The target was a methylated-DNA-[protein]-cysteine S-methyltransferase DNA binding domain-containing protein from Pseudomonadota.

Target sequence: MTNPDKPKVKKPTDWRKRFDKAKPPKTLILHTDFAGIKTGTTMYIGSPGSIANYISRIPAGEVRSIERMRNELARKNDAQATCPVTTAIYLKVVAEVALADLAEGKPSTGVVPFWRVIEPDSKIAKKLSCDSKVIEHCRILEQAGGA

Starting minibinder sequence: SEEEAMERLAEALARVIAPIRKGMSDDDLRDFFAELLEMAGRSRRRKKRLIEIVYALRGHIPPELHREILEWVKRKYRRFVRRVANGEVENEDN

The predicted pose of the binder on its target:
């Protein structure tokens, strides 16, 4: 007689591997309305790398909305829009890689500063593997020490 | 016909999704559809469109993964329809 099964343990996501597997950014022309973006629009599809690079260039103590990030990524890449779906996915990948780096003991100055884009009470923040206060603390630390 | 119009819609959606898929792992694709489902909100129409998007991916992802995602999205759609019928949530369509 076997004991009742414990739930199967899901393997921890290797966020670095997910980061590294992503393809380069690309731009396409929409042939239908998609994700609130009208047909005929050129749409930039980023990567974890392109989003990480954007975030790393935000000065310490400053923040940017996800909407602003999307607009600036589109402009930089000669596109009219940036896909909100892949942006949300890859922003999470970037944040989780940074969280893993922090957990390994790296200083906050040595990781991609995702707290500069992700609001502490946002939907994406709730999906992260960190306590909800980590983003608040990183922002407070930058205001106190980086100003 | 309606059938022909649906095929044109599916093909147009595939042209958006197929290039995006090539840059994603299987787990990224699962998260992609979770995000799309979240963006659909409390709208039966938008959730149904999501099912159409998954159908358009046939032939662009491995058959096992396609079946998994399709079944998952359909299950979420049916759950939403049931919850609306039970008065637990409101359908926000016009």
């Amino acid at each position: 007689m076997t004991n009742p099964d414990k739930p199967k343990v899901k393997k921890p996501t290797d966020w670095r591997k997910r980061f590294d597997k992503a393809k380069p950014p690309k731009t396409l022309i929409l042939h239908t309305d998609f994700a609130g973006i009208k047909t005929g629009t050129t749409m930039y599809i980023g990567s974890p790398g392109s989003i990480a690079n954007y975030i790393s260039r935000i000065p310490a103590g400053e923040v940017r909305s996800i909407e602003r990030m999307r607009n600036e990524l589109a402009r930089k890449n000669d596109a009219q829009a940036t896909c909100p779906v892949t942006t949300a996915i890859y922003l999470k990948v970037v944040a989780e890689v940074a969280l893993a780096d922090l957990a390994e003991g790296k200083p906050s100055t040595g990781v991609v500063p995702f707290w500069r884009v992700i609001e502490p009470d946002s939907k994406i923040a709730k999906k992260l593997s960190c306590d909800s206060k980590v983003i608040e603390h990183c922002r407070i630390l930058e205001q106190a020490g980086g100003a | 016909s309606e059938e022909e119009a649906m095929e044109r819609l599916a093909e147009a959606l595939a042209r958006v999704i197929a290039p995006i898929r090539k840059g994603m792992s299987d787990d990224d694709l699962r998260d992609f559809f979770a995000e799309l489902l979240e963006m659909a909100g409390r709208s039966r129409r938008r959730k149904k469109r999501l099912i159409e998007i998954v159908y358009a991916l046939r032939g662009h992802i491995p058959p096992e993964l396609h079946r998994e995602i399709l079944e998952w999205v359909k299950r979420k759609y049916r759950r939403f329809v049931r919850r609306v019928a039970n008065g637990e949530v409101e359908n926000e369509d016009n």

All structures and binding outcomes described here were computed, and none was tested by experiment.

## Mutant 1: Val16Glu

Changing valine 16 to glutamate made the binder less likely to bind, by the model. In helix 1, the valine had rested against target Leu30 and Phe34. Glutamate instead hydrogen-bonded to target His31 and touched Thr32, while binder Leu13 and Pro19 lost their packing. The new bonds apparently did not repay the loss of nonpolar contact, and the starting design remained the reference.

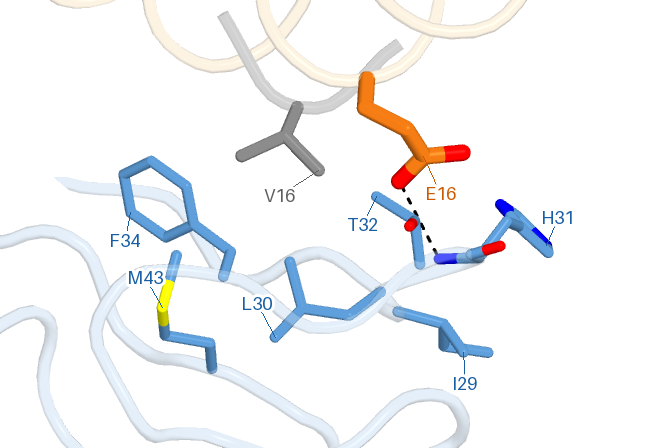
Valine 16 (gray) to glutamate (orange), with target residues including Leu30, His31, Thr32 and Phe34 in blue. These views use one predicted model apiece and draw its polar contacts as dashes; the text goes by what most predictions agree on, which may be fewer bonds.

## Mutant 2: Arg15Tyr

Arginine 15 to tyrosine was inferior to the reference by the score. The flexible arginine in helix 1 had lain against target His31, which the stiffer ring only grazed. Binder Leu13 shifted from target Thr32 to Phe34, binder Ile17 left Phe34, and binder Arg49 lost its hydrogen bond to the backbone of target Asp33.

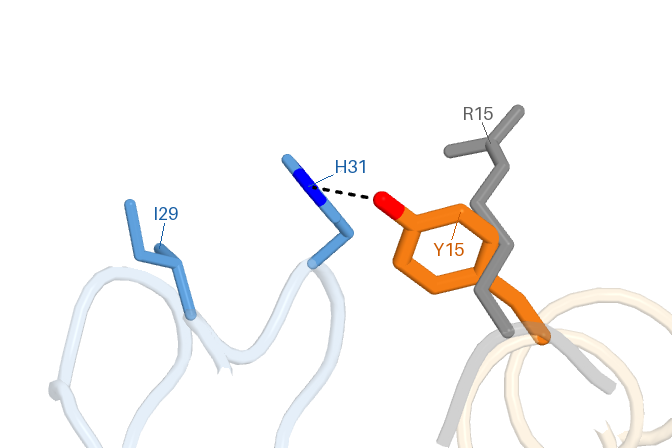
Arginine 15 to tyrosine, with target Ile29 and His31.

## Mutant 3: Ile20Leu

Mutation of isoleucine 20 to leucine was expected to reduce affinity. This helix 1 position kept its contact with target Ile45 and added one with Thr86, so the contacts alone did not explain the result.

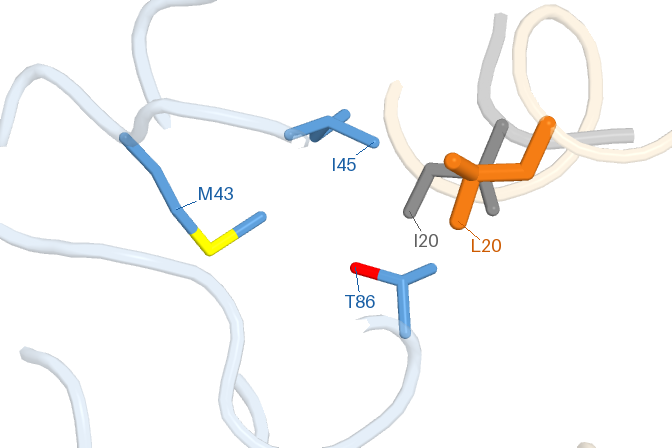
Isoleucine 20 to leucine, with target Met43, Ile45 and Thr86.

## Mutant 4: Gly23Phe

The model rated the glycine 23 to phenylalanine mutant far less likely to bind. In the loop after helix 1, the glycine backbone had hydrogen-bonded to target Tyr90. Phenylalanine gave up that bond and settled against target Lys26 and Ile45. Although binder Asp28 picked up Tyr90, binder Leu13, Ile17 and Arg49 lost contacts with target Thr32 or Phe34. Adding a side chain may have distorted the loop and shifted the binder.

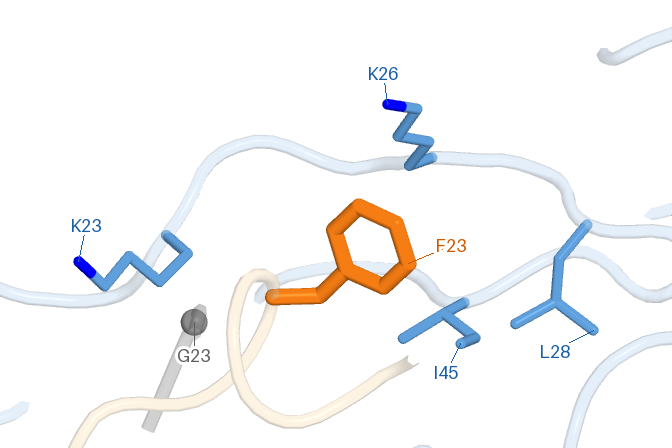
Glycine 23 to phenylalanine, with target Lys23, Lys26, Leu28 and Ile45.

## Mutant 5: Pro19Glu

Mutation of proline 19 to glutamate was expected to enhance affinity. The proline, late in helix 1, had contacted only target Leu28. Glutamate preserved this contact and engaged target Lys26 through both a salt bridge and a backbone hydrogen bond. Binder Ile20 also reached target Met43, and binder Asp28 bonded to target Tyr90, although binder Ile17 left target Phe34 and binder Arg49 lost its hydrogen bonds. The benefit could have come from charge pairing, from freeing the backbone of the proline ring, or from both. This mutant became the reference.

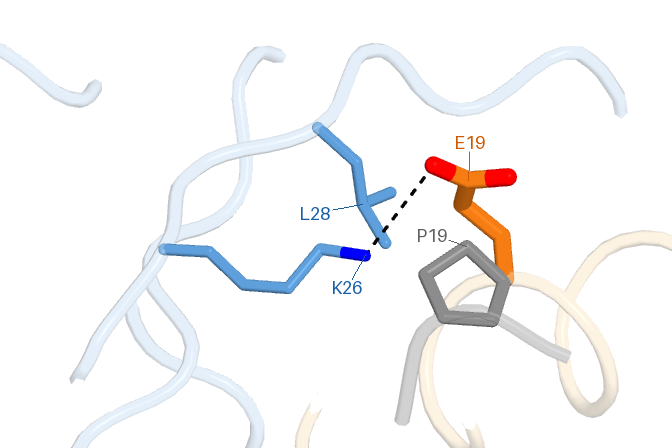
Proline 19 to glutamate, with target Lys26 and Leu28.

## Mutant 6: Asp27Glu

By the score, aspartate 27 to glutamate was markedly inferior to the new reference. Both acids lay against target Arg18 from helix 2. Elsewhere, packing was lost between binder Ile20 and target Met43, and between binder Asp28 and target Tyr90. The extra methylene may have displaced its neighbors, but the size of the penalty was not evident from the contacts.

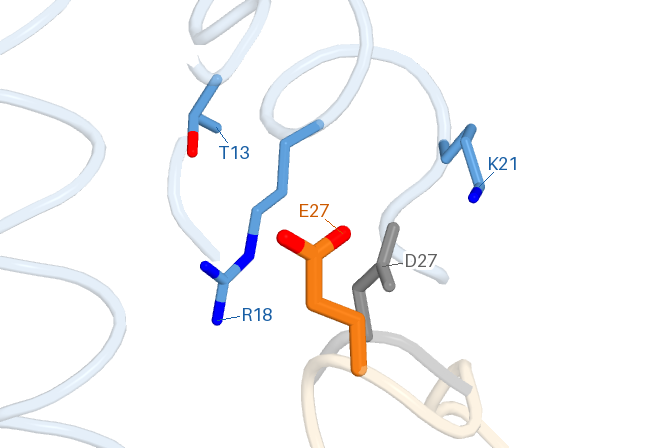
Aspartate 27 to glutamate, with target Thr13, Arg18 and Lys21.

## Mutant 7: Arg44Val

Arginine 44 to valine left predicted affinity essentially unchanged. Neither side chain made a persistent contact with the target from this helix 3 position, consistent with a site outside the interface. The mutation was not carried forward.

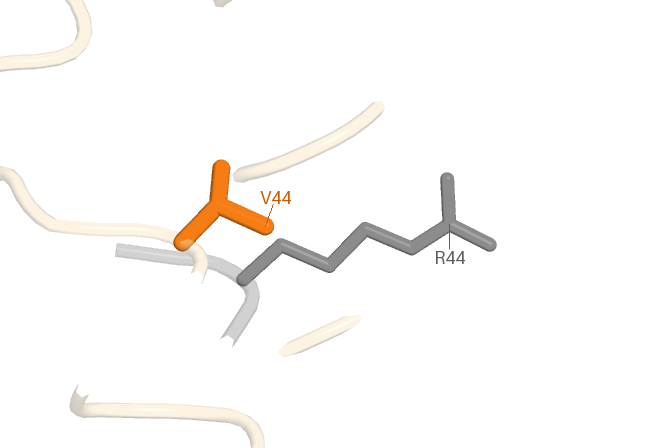
Arginine 44 to valine, with no target residue near enough to be drawn.

## Mutant 8: Gly23Glu

Glycine 23 to glutamate was expected to reduce affinity sharply. In the reference, this loop glycine only brushed target Lys23, Lys26 and Tyr90. Glutamate formed a salt bridge with Lys26, but binder Glu19 lost its backbone hydrogen bond to the same lysine, and binder Met39 left target Val85. Because an aromatic and an acidic replacement both fared badly despite making new contacts, the loop probably depended on the small size or backbone freedom of glycine.

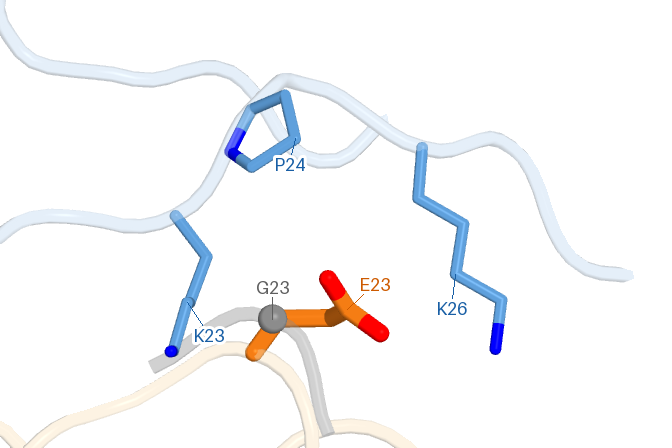
Glycine 23 to glutamate, with target Lys23, Pro24 and Lys26.

## Mutant 9: Phe32Glu

After mutation of phenylalanine 32 to glutamate, the design was much less likely to bind, by the model. The ring had projected from helix 2 into a largely nonpolar patch formed by target Phe34, Val85, Thr86 and Ile89. The mutant could not be placed reliably on the target, so its contacts were unknown. Removing the ring and putting a charge into such surroundings would both be expected to carry a cost.

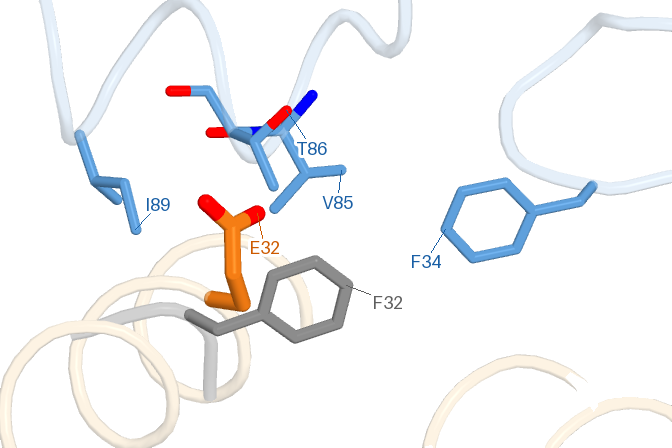
Phenylalanine 32 to glutamate, overlaid on the reference pose, with target Phe34, Val85, Thr86 and Ile89.

## Mutant 10: Arg21Ile

Arginine 21 to isoleucine was superior to the reference by the score. At the end of helix 1, arginine had made no lasting target contact, and isoleucine merely skimmed target Lys23. The main changes lay nearby: binder Ile20 gained a backbone hydrogen bond to that lysine, binder Met24 packed against it, and binder Ile17 returned to target Phe34. Meanwhile, binder Glu19 lost its salt bridge to target Lys26 and its contact with Leu28, and binder Asp28 lost its hydrogen bond to target Tyr90. The benefit therefore seemed indirect, perhaps arising from a reseating of the helix end and loop. This mutant, which also carried Glu19, became the reference.

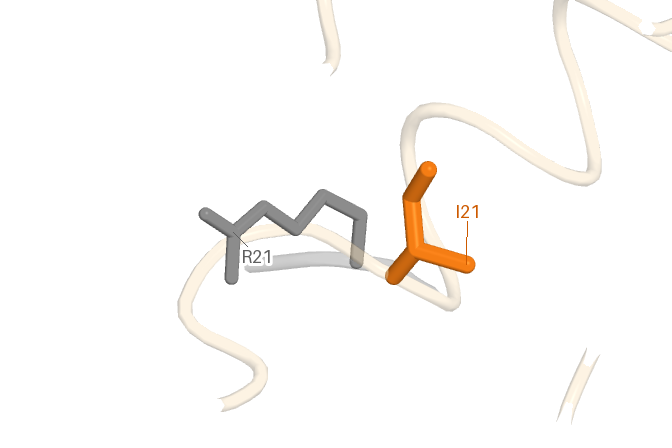
Arginine 21 to isoleucine, with no target residue within drawing distance.

## Mutant 11: Lys22Pro

The lysine 22 to proline mutant was about as likely to bind as the reference, by the model. Each residue made only glancing contact with target Lys23. This loop position appeared to tolerate a more rigid backbone without benefiting from it, and lysine was retained.

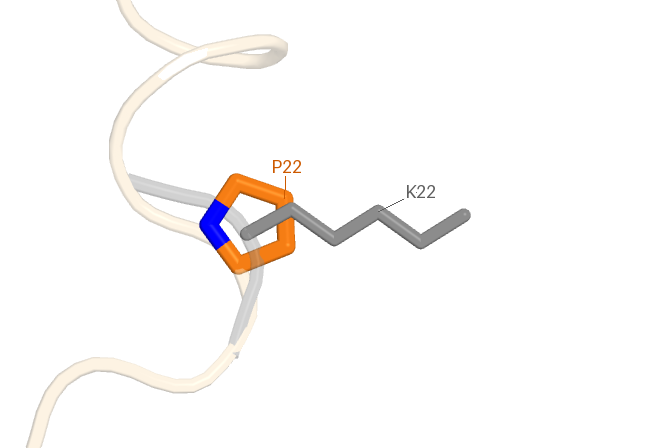
Lysine 22 to proline, with no target residue close enough to show.

## Mutant 12: Leu13Glu

Leucine 13 to glutamate was comparable to the reference by the score. The helix 1 leucine had packed against target Phe34, whereas glutamate only grazed Thr32, Asp33 and Phe34. Binder Leu36 gained contact with Phe34, which may have compensated. The mutation was not adopted.

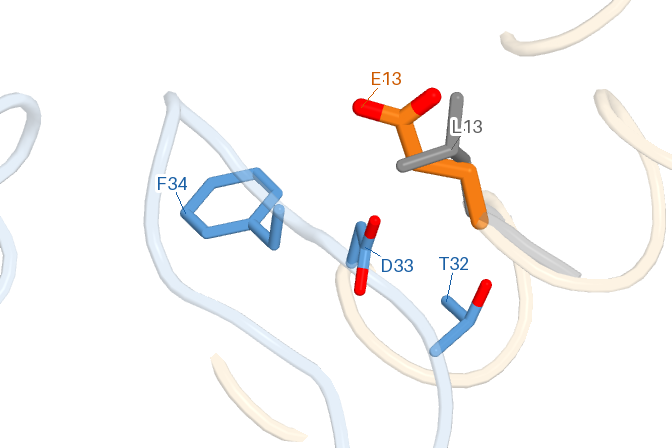
Leucine 13 to glutamate, with target Thr32, Asp33 and Phe34.

## Mutant 13: Met39Ile

Changing methionine 39 to isoleucine was expected to have little effect on affinity. Methionine had extended from helix 2 to target Ala35 and Val85, while the shorter, branched isoleucine scarcely reached Val85. This packing seemed to contribute little, and the reference stood.

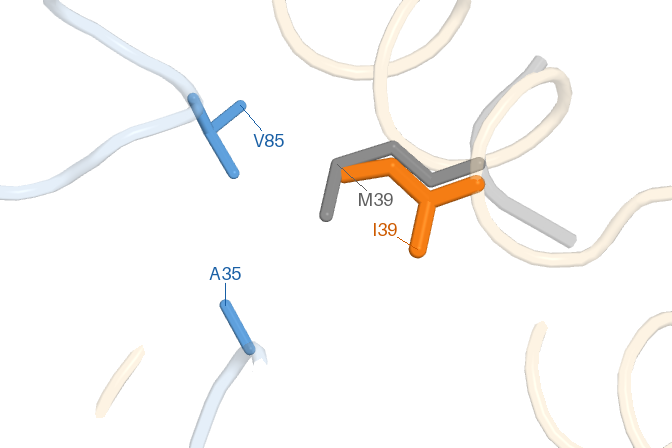
Methionine 39 to isoleucine, with target Ala35 and Val85.

## Mutant 14: Leu36Met

By the score, leucine 36 to methionine was on a par with the reference. The longer side chain in helix 2 kept the contact with target Val85 and also reached Phe34. Either hydrophobic residue appeared adequate here, and leucine was kept.

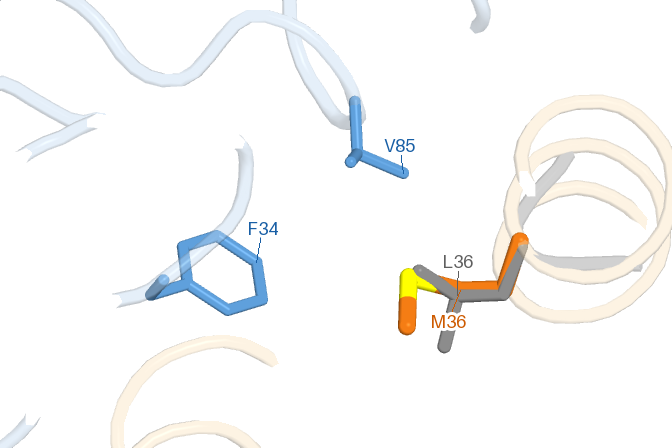
Leucine 36 to methionine, with target Phe34 and Val85.

## Mutant 15: Glu38Lys

Glutamate 38 to lysine made no clear difference to the modelled likelihood of binding. A salt bridge from helix 2 to target Lys127 gave way to two neighboring positive charges, and binder Glu35 also lost its bridge to that lysine. The only gain was a contact between binder Leu13 and target Thr32. These ion pairs may have been worth little, as is common where water screens charges. Glutamate was retained.

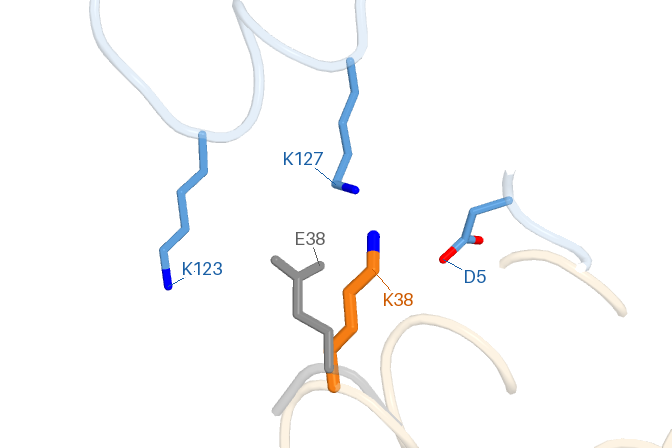
Glutamate 38 to lysine, with target Asp5, Lys123 and Lys127.

## Mutant 16: Asp31Ala

Aspartate 31 to alanine was expected to leave affinity much the same. This helix 2 position lost its salt bridge to target Arg18 but still touched target Ile89, which binder Glu35 now contacted too. The bridge may have been dispensable because binder Asp28 also paired with Arg18. The mutation was not carried forward.

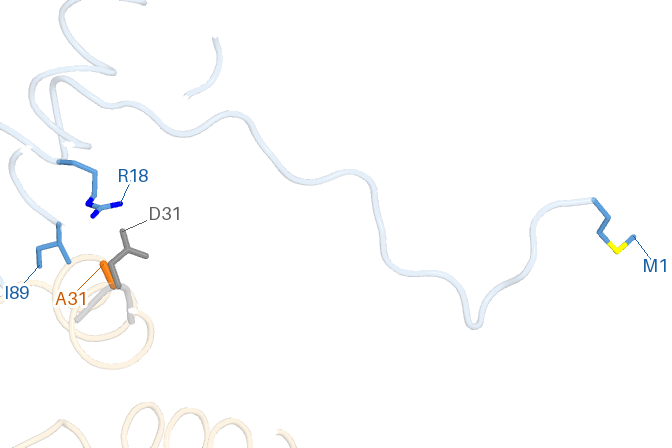
Aspartate 31 to alanine, with target Met1, Arg18 and Ile89.

## Final design and target preferences

The best design combined proline 19 to glutamate with arginine 21 to isoleucine. It was far superior to the starting design by the score, and its interface was predicted with confidence.

Final sequence: SEEEAMERLAEALARVIAEIIKGMSDDDLRDFFAELLEMAGRSRRRKKRLIEIVYALRGHIPPELHREILEWVKRKYRRFVRRVANGEVENEDN

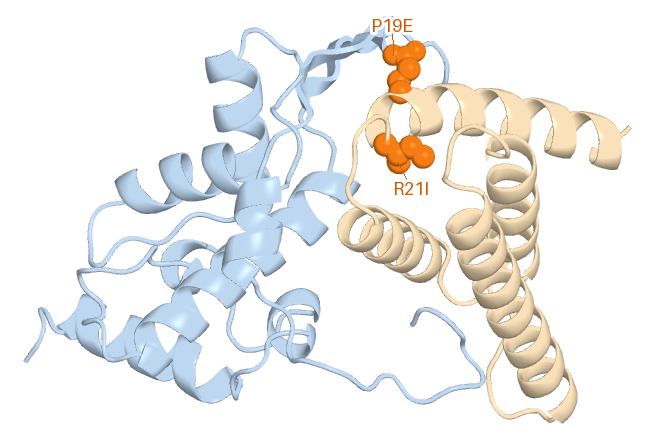
The final complex, with the target in pale blue, the binder in pale orange and the side chains of binder Glu19 and Ile21 as orange spheres.

The predictions favored a nonpolar core contributed by two binder helices. In helix 1, Val16 covered target Leu30, Thr32 and Phe34, and Ile20 met target Phe34, Met43 and Ile45. In helix 2, Phe32 lay against target Val85 and Thr86. Hydrophobic side chains were preferred to glutamate at binder positions 16 and especially 32, and isoleucine was preferred even to leucine at 20.

Around the end of helix 1, the predictions favored glutamate at 19, isoleucine at 21 and glycine at 23, a combination accompanied by backbone hydrogen bonds to target Lys23 and Lys26. They argued against a large side chain in place of binder Gly23, against lengthening Asp27 to glutamate, and against tyrosine at 15.

Acidic residues in helix 2 complemented target Arg18 and Lys127, although the salt bridges from binder Asp31 and Glu38 could each be lost at little predicted cost. Binder positions 13, 22, 36, 39 and 44 also tolerated the one replacement tried at each. A new contact at the mutated residue was by itself a poor guide to predicted affinity, which seemed to depend more on preserving the nonpolar core and the fit of the adjoining loop.